Engineer: What surface of the target does the binder cover?

Analyst: Mostly a face of strands and nearby loops, with hydrophobic and charged side chains, on a DUF4911 domain-containing protein from a Syntrophobacteraceae bacterium. All structures here are computed, and every change in binding is a model's judgement of the interface, not a measurement.

Engineer: The target sequence is MPDVIPTHCTVWHLIIRPREIHFLRFILEAYEGVATLTTLEPKLGLIRLNIARGCEGEVEMILKGEEGRLQYRFMQTARVGSHPRGASS

The starting binder, a nanobody, is QVQLVESGGGLVQAGGTLKLSCAASGSDIEFPLRAWYRQAPGKQRELVASIYINDSTHYADSVKGRFTISKDNAENTLYLRMNSLKPEDTAVYYCKALDDSDGIARNYWGQGTQVTVSS

Co-folded model of the target and the binder:
């Protein structure tokens, strides 16, 4: 149930159109609990998404559904806790 | 802590070339964003070029085609090669690195290096 080891979310860094940051935040809030958005560099549109484990596909579908508006690009492909070391357990 | 040290500035004639370096020390952190900014006398600091962790780049219109940003992850060093320099490029150039490895975004800045382009 609750664990004492820090549980890591999936972290994506993206660039989106700066004026659409508020729009994406609103959409993610409408999908309660799927992800949170932190603005890292507002002028460049650089953001961090903290995605609940298992919700990565849903977030991708949200992003693709708004691709034309957001003009998003992924800046970091590595995921916290999803690196190739996970098979050793 | 992360420290950024710029080098390679100096005086150069118009049309000349300079290569700026920015060495990051104190961490092996991957930076989502590294950038060069510049500030000319009496002006606001402005973005010159940026490079993201995925190696994509962005350039200010005033420097496109003349400047190239690059990085060397093994040496943890950021570069700005500046070709076809103009007097308008005269400024203090600053290196910036964004760290977001612990979920708290932090911007680190170098102290700046002077670039002076004479006509």
């Amino acid at each position: 149930m609750p664990d004492v080891i820090p549980t890591h979310c999936t972290v994506w860094h993206l660039i989106i159109r700066p004026r659409e940051i508020h729009f994406l935040r609103f959409i993610l809030e409408a999908y309660e609990g799927v992800a949170t958005l932190t603005t890292l560099e507002p002028k460049l549109g650089l953001i961090r998404l903290n995605i609940a484990r298992g919700c990565e596909g849903e977030v991708e579908m949200i992003l693709k559904g708004e691709e034309g508006r957001l003009q998003y690009r992924f800046m970091q492909t590595a995921r916290v806790g999803s690196h190739p070391r996970g098979a050793s357990s | 802590q992360v420290q950024l040290v710029e080098s390679g500035g100096g005086l150069v004639q118009a049309g000349g070339t300079l290569k700026l370096s920015c060495a990051a020390s104190g961490s092996d952190i991957e930076f989502p964003l590294r950038a060069w900014y510049r500030q000319a006398p009496g002006k606001q600091r402005e973005l010159v070029a940026s490079i993201y962790i995925n190696d994509s780049t962005h350039y200010a219109d005033s420097v496109k085609g003349r400047f190239t940003i690059s990085k060397d992850n093994a040496e943890n060093t950021l570069y700005l090669r500046m070709n076809s320099l103009k007097p308008e490029d005269t400024a203090v150039y600053y290196c910036k690195a964004l760290d977001d490895s612990d979920g708290i975004a932090r911007n680190y800045w170098g102290q700046g290096t002077q670039v002076t382009v004479s006509s």

Numbering is sequential along each chain, with no antibody scheme. Each round alters the template, the best binder so far. In CDR3, Gly103 makes a backbone hydrogen bond to target Arg48. Is Gly103Gln bad news for binding?

Analyst: No, good news: predicted binding rises, and this becomes the template. Gln103 keeps that bond and lies against target Val11 and Arg48, probably filling space glycine leaves empty.

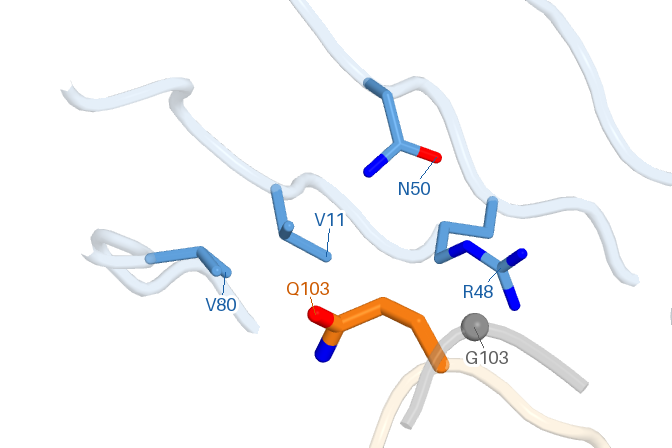
Gly103Gln near target Val11 and Arg48, with the old side chain gray, the new one orange and target residues blue. Each close-up shows one of several predicted models, with close polar atoms joined by dashes; some don't hold up in repeat predictions, and the text doesn't count them.

Engineer: CDR1's Leu33 rests on target Glu41, Leu44 and Leu46, and CDR2's His58 on Leu44. Do Leu33Ile and His58Tyr make a weaker or stronger partner?

Analyst: Far weaker, the model suggests, and it cannot place the binder reliably. Isoleucine's earlier branching or tyrosine's bulk might spoil the fit around target Leu44. The template stays.

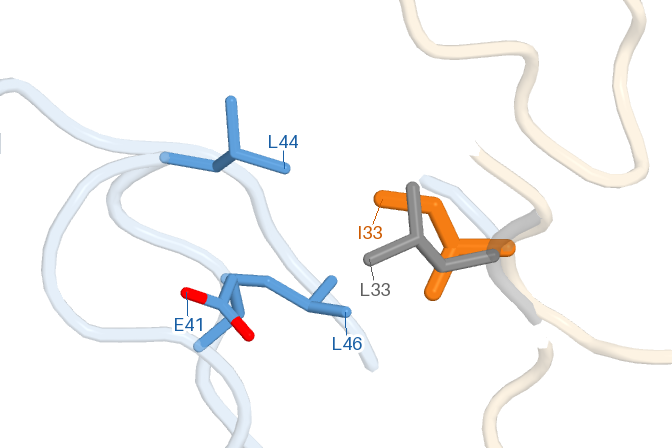
Leu33Ile, overlaid on the earlier pose, near target Glu41, Leu44 and Leu46.

Engineer: In CDR2, Tyr52 touches target Ile15 and Met75, while Asn54 touches Met75 and hydrogen-bonds to the Phe74 backbone. Are Tyr52Phe and Asn54Asp favourable?

Analyst: They are predicted to be neutral, so neither is kept. Phe52 adds target Leu44 and Leu46. Asp54 trades the backbone bond for a salt bridge to target Arg73, which binder Ser56 also hydrogen-bonds. Gains and losses may cancel.

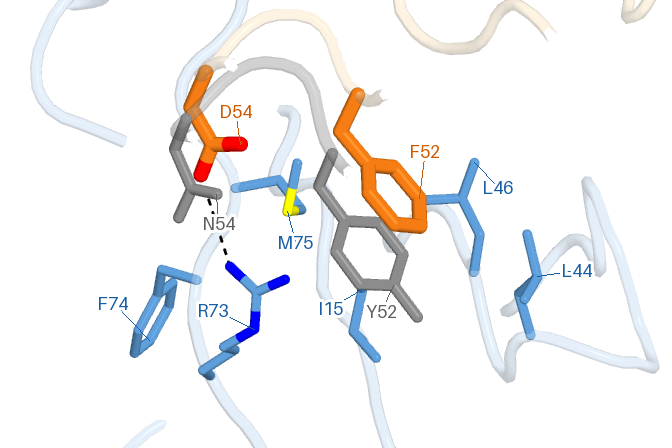
Tyr52Phe and Asn54Asp near target Ile15, Leu44, Leu46, Arg73 and Met75.

Engineer: CDR3's Lys96 forms a salt bridge with target Glu41. Does Lys96His disrupt association?

Analyst: Yes, modelled association suffers, and lysine stays. His96 makes no lasting contact, probably because it is too short and mostly uncharged.

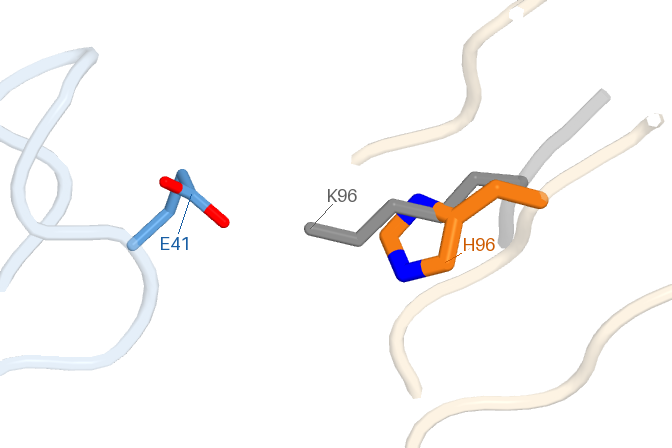
Lys96His beside target Glu41.

Engineer: CDR3's Ser101 has no stable contact, while Gln103 lies on target Val11 and Arg48. Do Ser101Ile and Gln103Ser spell trouble?

Analyst: Yes, predicted binding falls, and both are dropped. Ile101 finds no partner. Ser103 touches target Arg48 and hydrogen-bonds to Asn50, but loses Val11 and the backbone bond. The binder also shifts, breaking its Asn54 bond to target Phe74. These losses may outweigh the gain.

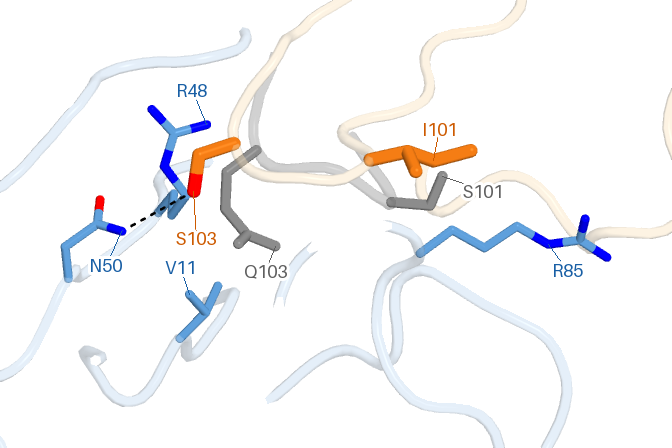
Gln103Ser and Ser101Ile near target Val11, Arg48 and Asn50, with the old binder overlaid on the new pose.

Engineer: CDR1's Pro32 grazes target His13 and Gln76, and CDR3's Leu98 sits on target Leu40. Is a binder with Pro32Asn and Leu98Lys stronger or weaker?

Analyst: It is expected to be much weaker, with no dependable binding arrangement, so the template holds. A charge against target Leu40 could be costly, though losing proline might also loosen CDR1.

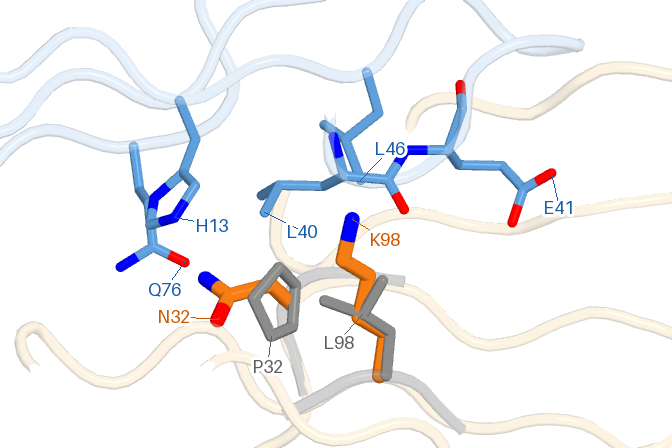
Leu98Lys and Pro32Asn, overlaid on the earlier pose, near target His13, Leu40 and Gln76.

Engineer: With His58 on target Leu44 and Leu98 on target Leu40, would His58Leu and Leu98Met help?

Analyst: No, the prediction is unfavourable, and they are set aside. Met98 still meets target Leu40, but Leu58 only brushes Leu44. Looser packing there or methionine's flexibility could be responsible.

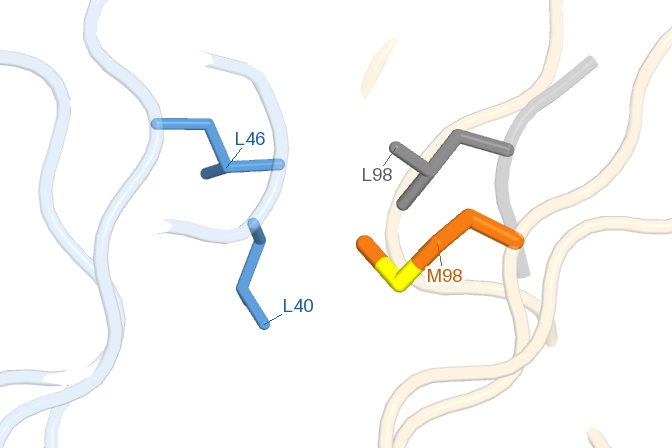
Leu98Met near target Leu40 and Leu46.

Engineer: CDR2's Ser50 skims target Leu44. CDR3's Asp100 hydrogen-bonds to target His13, touches Leu40 and forms a salt bridge with Arg48. Do Ser50Asn and Asp100Glu disturb the complex?

Analyst: Yes, severely in the prediction, which gives no trustworthy placement. Glutamate keeps the charge but may overreach, or asparagine may crowd target Leu44. Neither is retained.

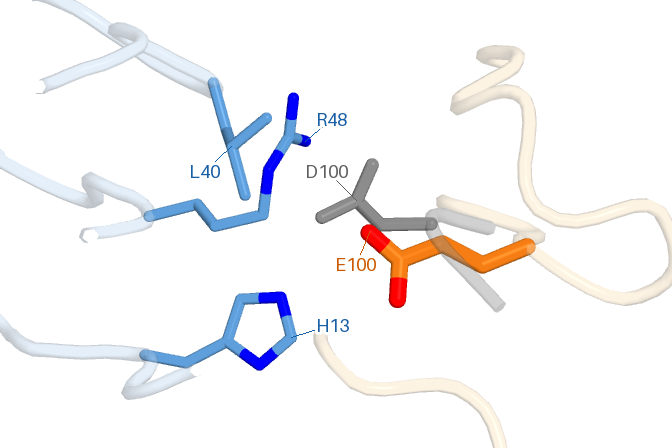
Asp100Glu, overlaid on the earlier pose, near target His13, Leu40 and Arg48.

Engineer: Gln103 contacts target Val11 and Arg48, while CDR3's Asn107 has no regular partner. Are Gln103Asn and Asn107Asp bad news?

Analyst: No, the predicted news is neutral, and the template stands. Asn103 loses target Val11, keeps Arg48, and hydrogen-bonds to Arg79 and the Ser82 backbone. Binder Asp100 gains a salt bridge to Arg79. However, Asp107 sits near target Glu41, and repulsion may offset those gains.

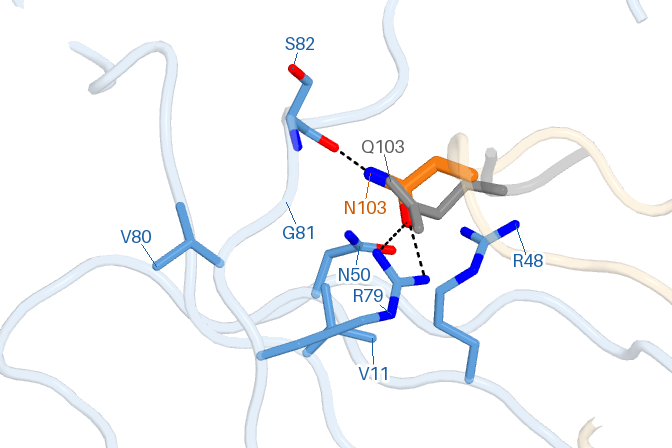
Gln103Asn near target Val11, Arg48, Arg79 and Ser82.

Engineer: Starting from Pro32's light touch on target His13 and Gln76, and Gln103's hold on Val11 and Arg48, do Pro32Leu and Gln103Asn give a weaker or stronger partner?

Analyst: Stronger, by the model's estimate, and both enter the template. Leu32 nestles against target His13 and Leu46. Asn103 keeps only Arg48, and binder Ile53 loses target Met75. The added hydrophobic packing is a plausible reason, but neither substitution appears alone.

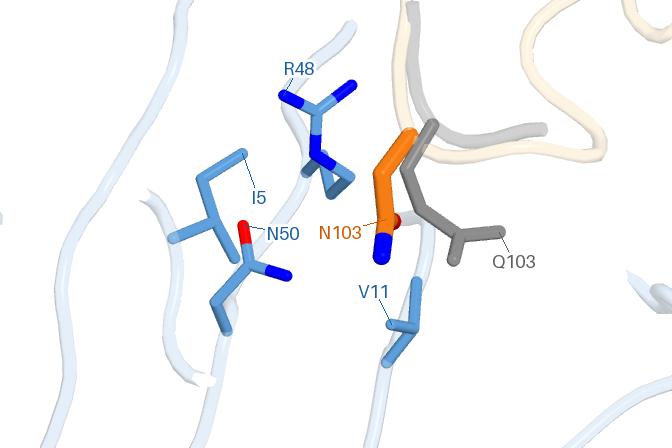
Gln103Asn near target Val11, Arg48 and Asn50, with the old binder overlaid on the new pose.

Engineer: CDR2's Ser56 only brushes target Arg73 and Met75. Is Ser56Gly a favourable change?

Analyst: It is computed to be neither helpful nor harmful, so serine remains. Gly56 has no persistent contact, suggesting that light touch contributes little.

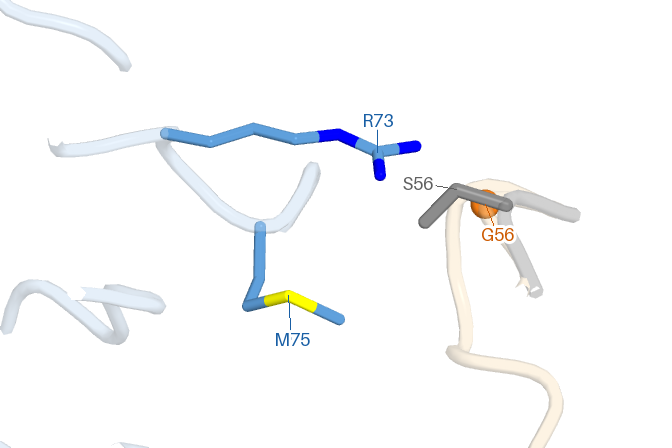
Ser56Gly near target Arg73 and Met75.

Engineer: Leu33 lies on target Glu41, Leu44 and Leu46, and Asp100 engages target His13, Leu40 and Arg48. Do Leu33Pro and Asp100Thr disrupt association?

Analyst: Yes, predicted association drops sharply and the binder's position becomes uncertain, so both are discarded. Proline may bend CDR1 and shed packing, while threonine cannot form a salt bridge. Either could suffice.

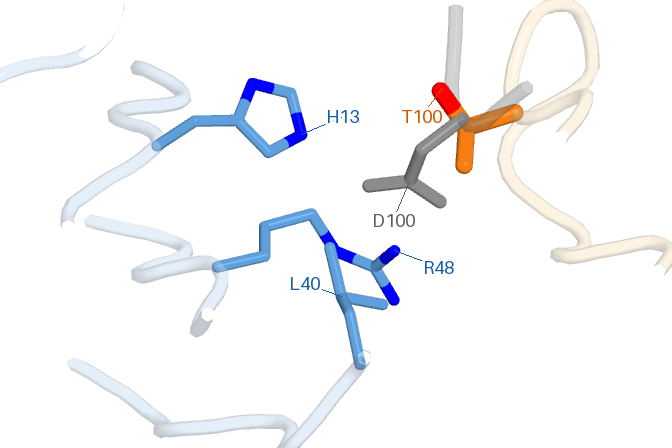
Asp100Thr, overlaid on the earlier pose, near target His13, Leu40 and Arg48.

Engineer: Tyr52 now touches target Ile15, Leu44 and Met75, and CDR3's Ile104 grazes target Arg48. Do Tyr52Phe and Ile104Arg hurt binding?

Analyst: No, modelled binding improves, and both join the template. Phe52 keeps those contacts and adds target Leu46, while Arg104 has no fixed partner. A ring without a hydroxyl may suit this greasy patch, but the earlier pairing with Asn54Asp was neutral, so the credit is uncertain.

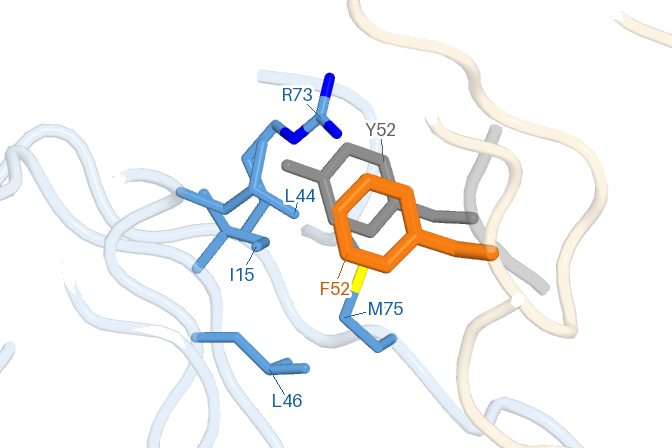
Tyr52Phe among target Ile15, Leu44, Leu46 and Met75.

Engineer: Asn54 now just rests on target Met75. Is the Asn54Trp variant a weaker or stronger partner?

Analyst: Weaker, the prediction indicates, so asparagine stays. Trp54 touches target Met75 and Thr77, and binder Asn103 gains a hydrogen bond to target Asn50. But binder Leu32 and Leu33 lose target Leu46, and Asp100 stops packing against His13. The large ring may pry the central contacts apart.

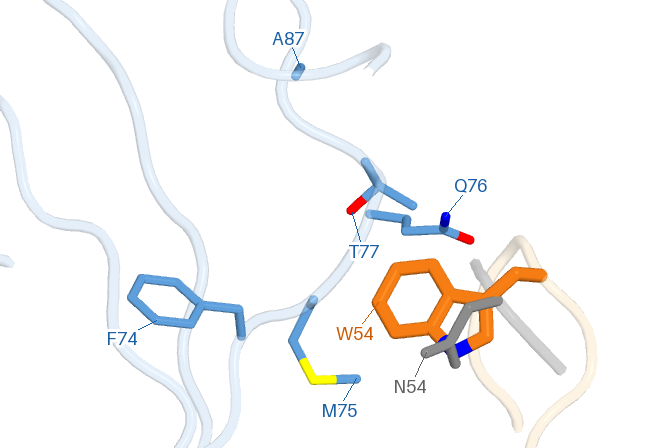
Asn54Trp near target Met75, Gln76 and Thr77.

Engineer: Ser101 skims target Arg79, and Asn103 leans on target Arg48 and bonds to it through the backbone. Are Ser101His and Asn103Asp favourable?

Analyst: Yes, they are predicted to be, and the template takes both. Asp103 keeps those contacts, forms salt bridges with target Arg48 and Arg79, and hydrogen-bonds to Asn50 and the Ser82 backbone. His101 and Asp100 make backbone bonds to Arg79, and Asp100 adds a salt bridge there while losing its packing on His13. Matching the arginines' charge probably helps, though His101 may contribute.

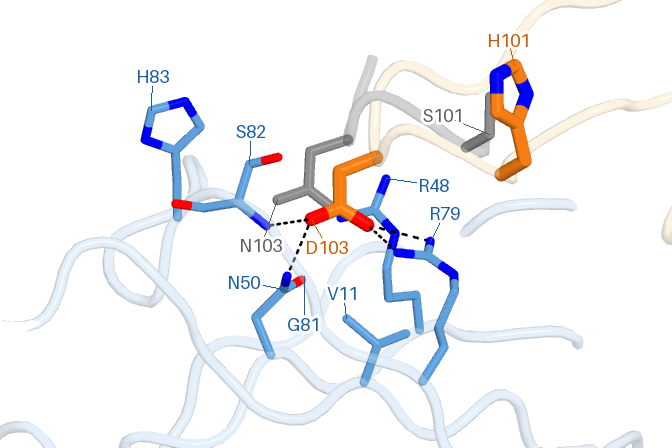
Asn103Asp and Ser101His near target Arg48, Asn50, Arg79 and Ser82.

Engineer: Phe52 sits among target Ile15, Leu44, Leu46 and Met75, and CDR3's Asp102 grazes target Arg79. Do Phe52Trp and Asp102Ile upset association?

Analyst: Yes, greatly in the model, and the template is unchanged. Trp52 meets the same residues and Ile102 holds nothing. Binder Leu32 and Leu33 lose target Leu46, and Asp100 loses its backbone bond to Arg79. Extra bulk or the loss of negative charge could explain it.

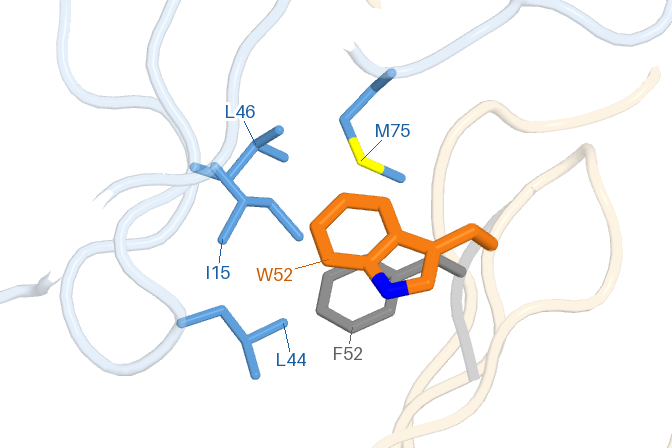
Phe52Trp among target Ile15, Leu44, Leu46 and Met75.

Engineer: Leu32 fits against target His13 and Leu46. Is Leu32Phe bad news?

Analyst: Yes, predicted binding suffers heavily, so leucine stays. Phe32 touches only target His13. Binder Asp100 loses its hold on target Arg79, and Asp103 its bond to Ser82. The ring may fit poorly enough to unsettle CDR3.

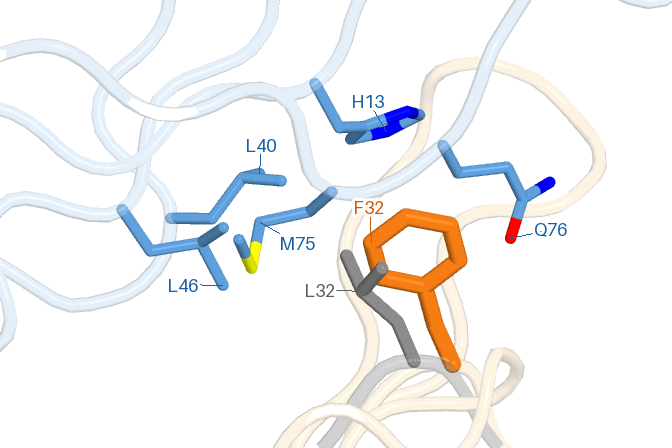
Leu32Phe near target His13, Leu40 and Leu46.

Engineer: Which design is best overall?

Analyst: The one carrying Pro32Leu, Tyr52Phe, Ser101His, Gly103Asp and Ile104Arg. It is predicted to bind far better than the start, with a confidently modelled interface.

Its sequence is QVQLVESGGGLVQAGGTLKLSCAASGSDIEFLLRAWYRQAPGKQRELVASIFINDSTHYADSVKGRFTISKDNAENTLYLRMNSLKPEDTAVYYCKALDDHDDRARNYWGQGTQVTVSS

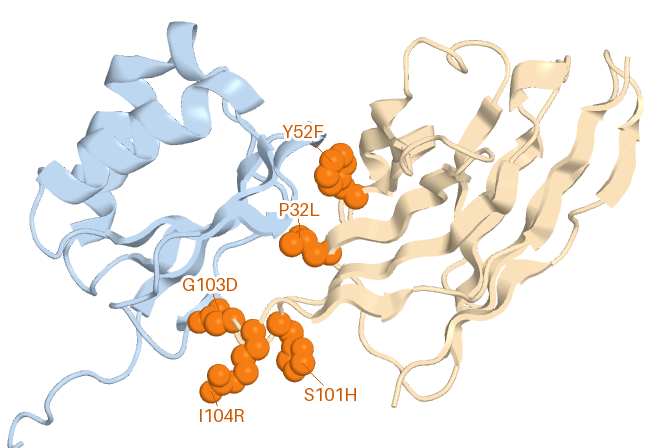
The final complex, with the target pale blue, the binder pale orange and side chains that differ from the start as orange spheres.

Engineer: What does this target want from a binder?

Analyst: The predictions favour snug hydrophobic packing over target Ile15, Leu44, Leu46 and Met75, supplied by binder Leu32, Leu33 and Phe52, with His58 and framework Leu47 also against Leu44. They favour short acidic side chains at binder positions 100 and 103, facing target Arg48 and Arg79. They also favour a long positive side chain at 96 for target Glu41, which framework Tyr37 hydrogen-bonds.

They disfavour phenylalanine at binder position 32, tryptophan at 54 and histidine at 96. Tryptophan at 52, replacing Leu33, His58, Leu98 or Asp100, and placing an acid near target Glu41 also look risky, though those changes appear only in pairs.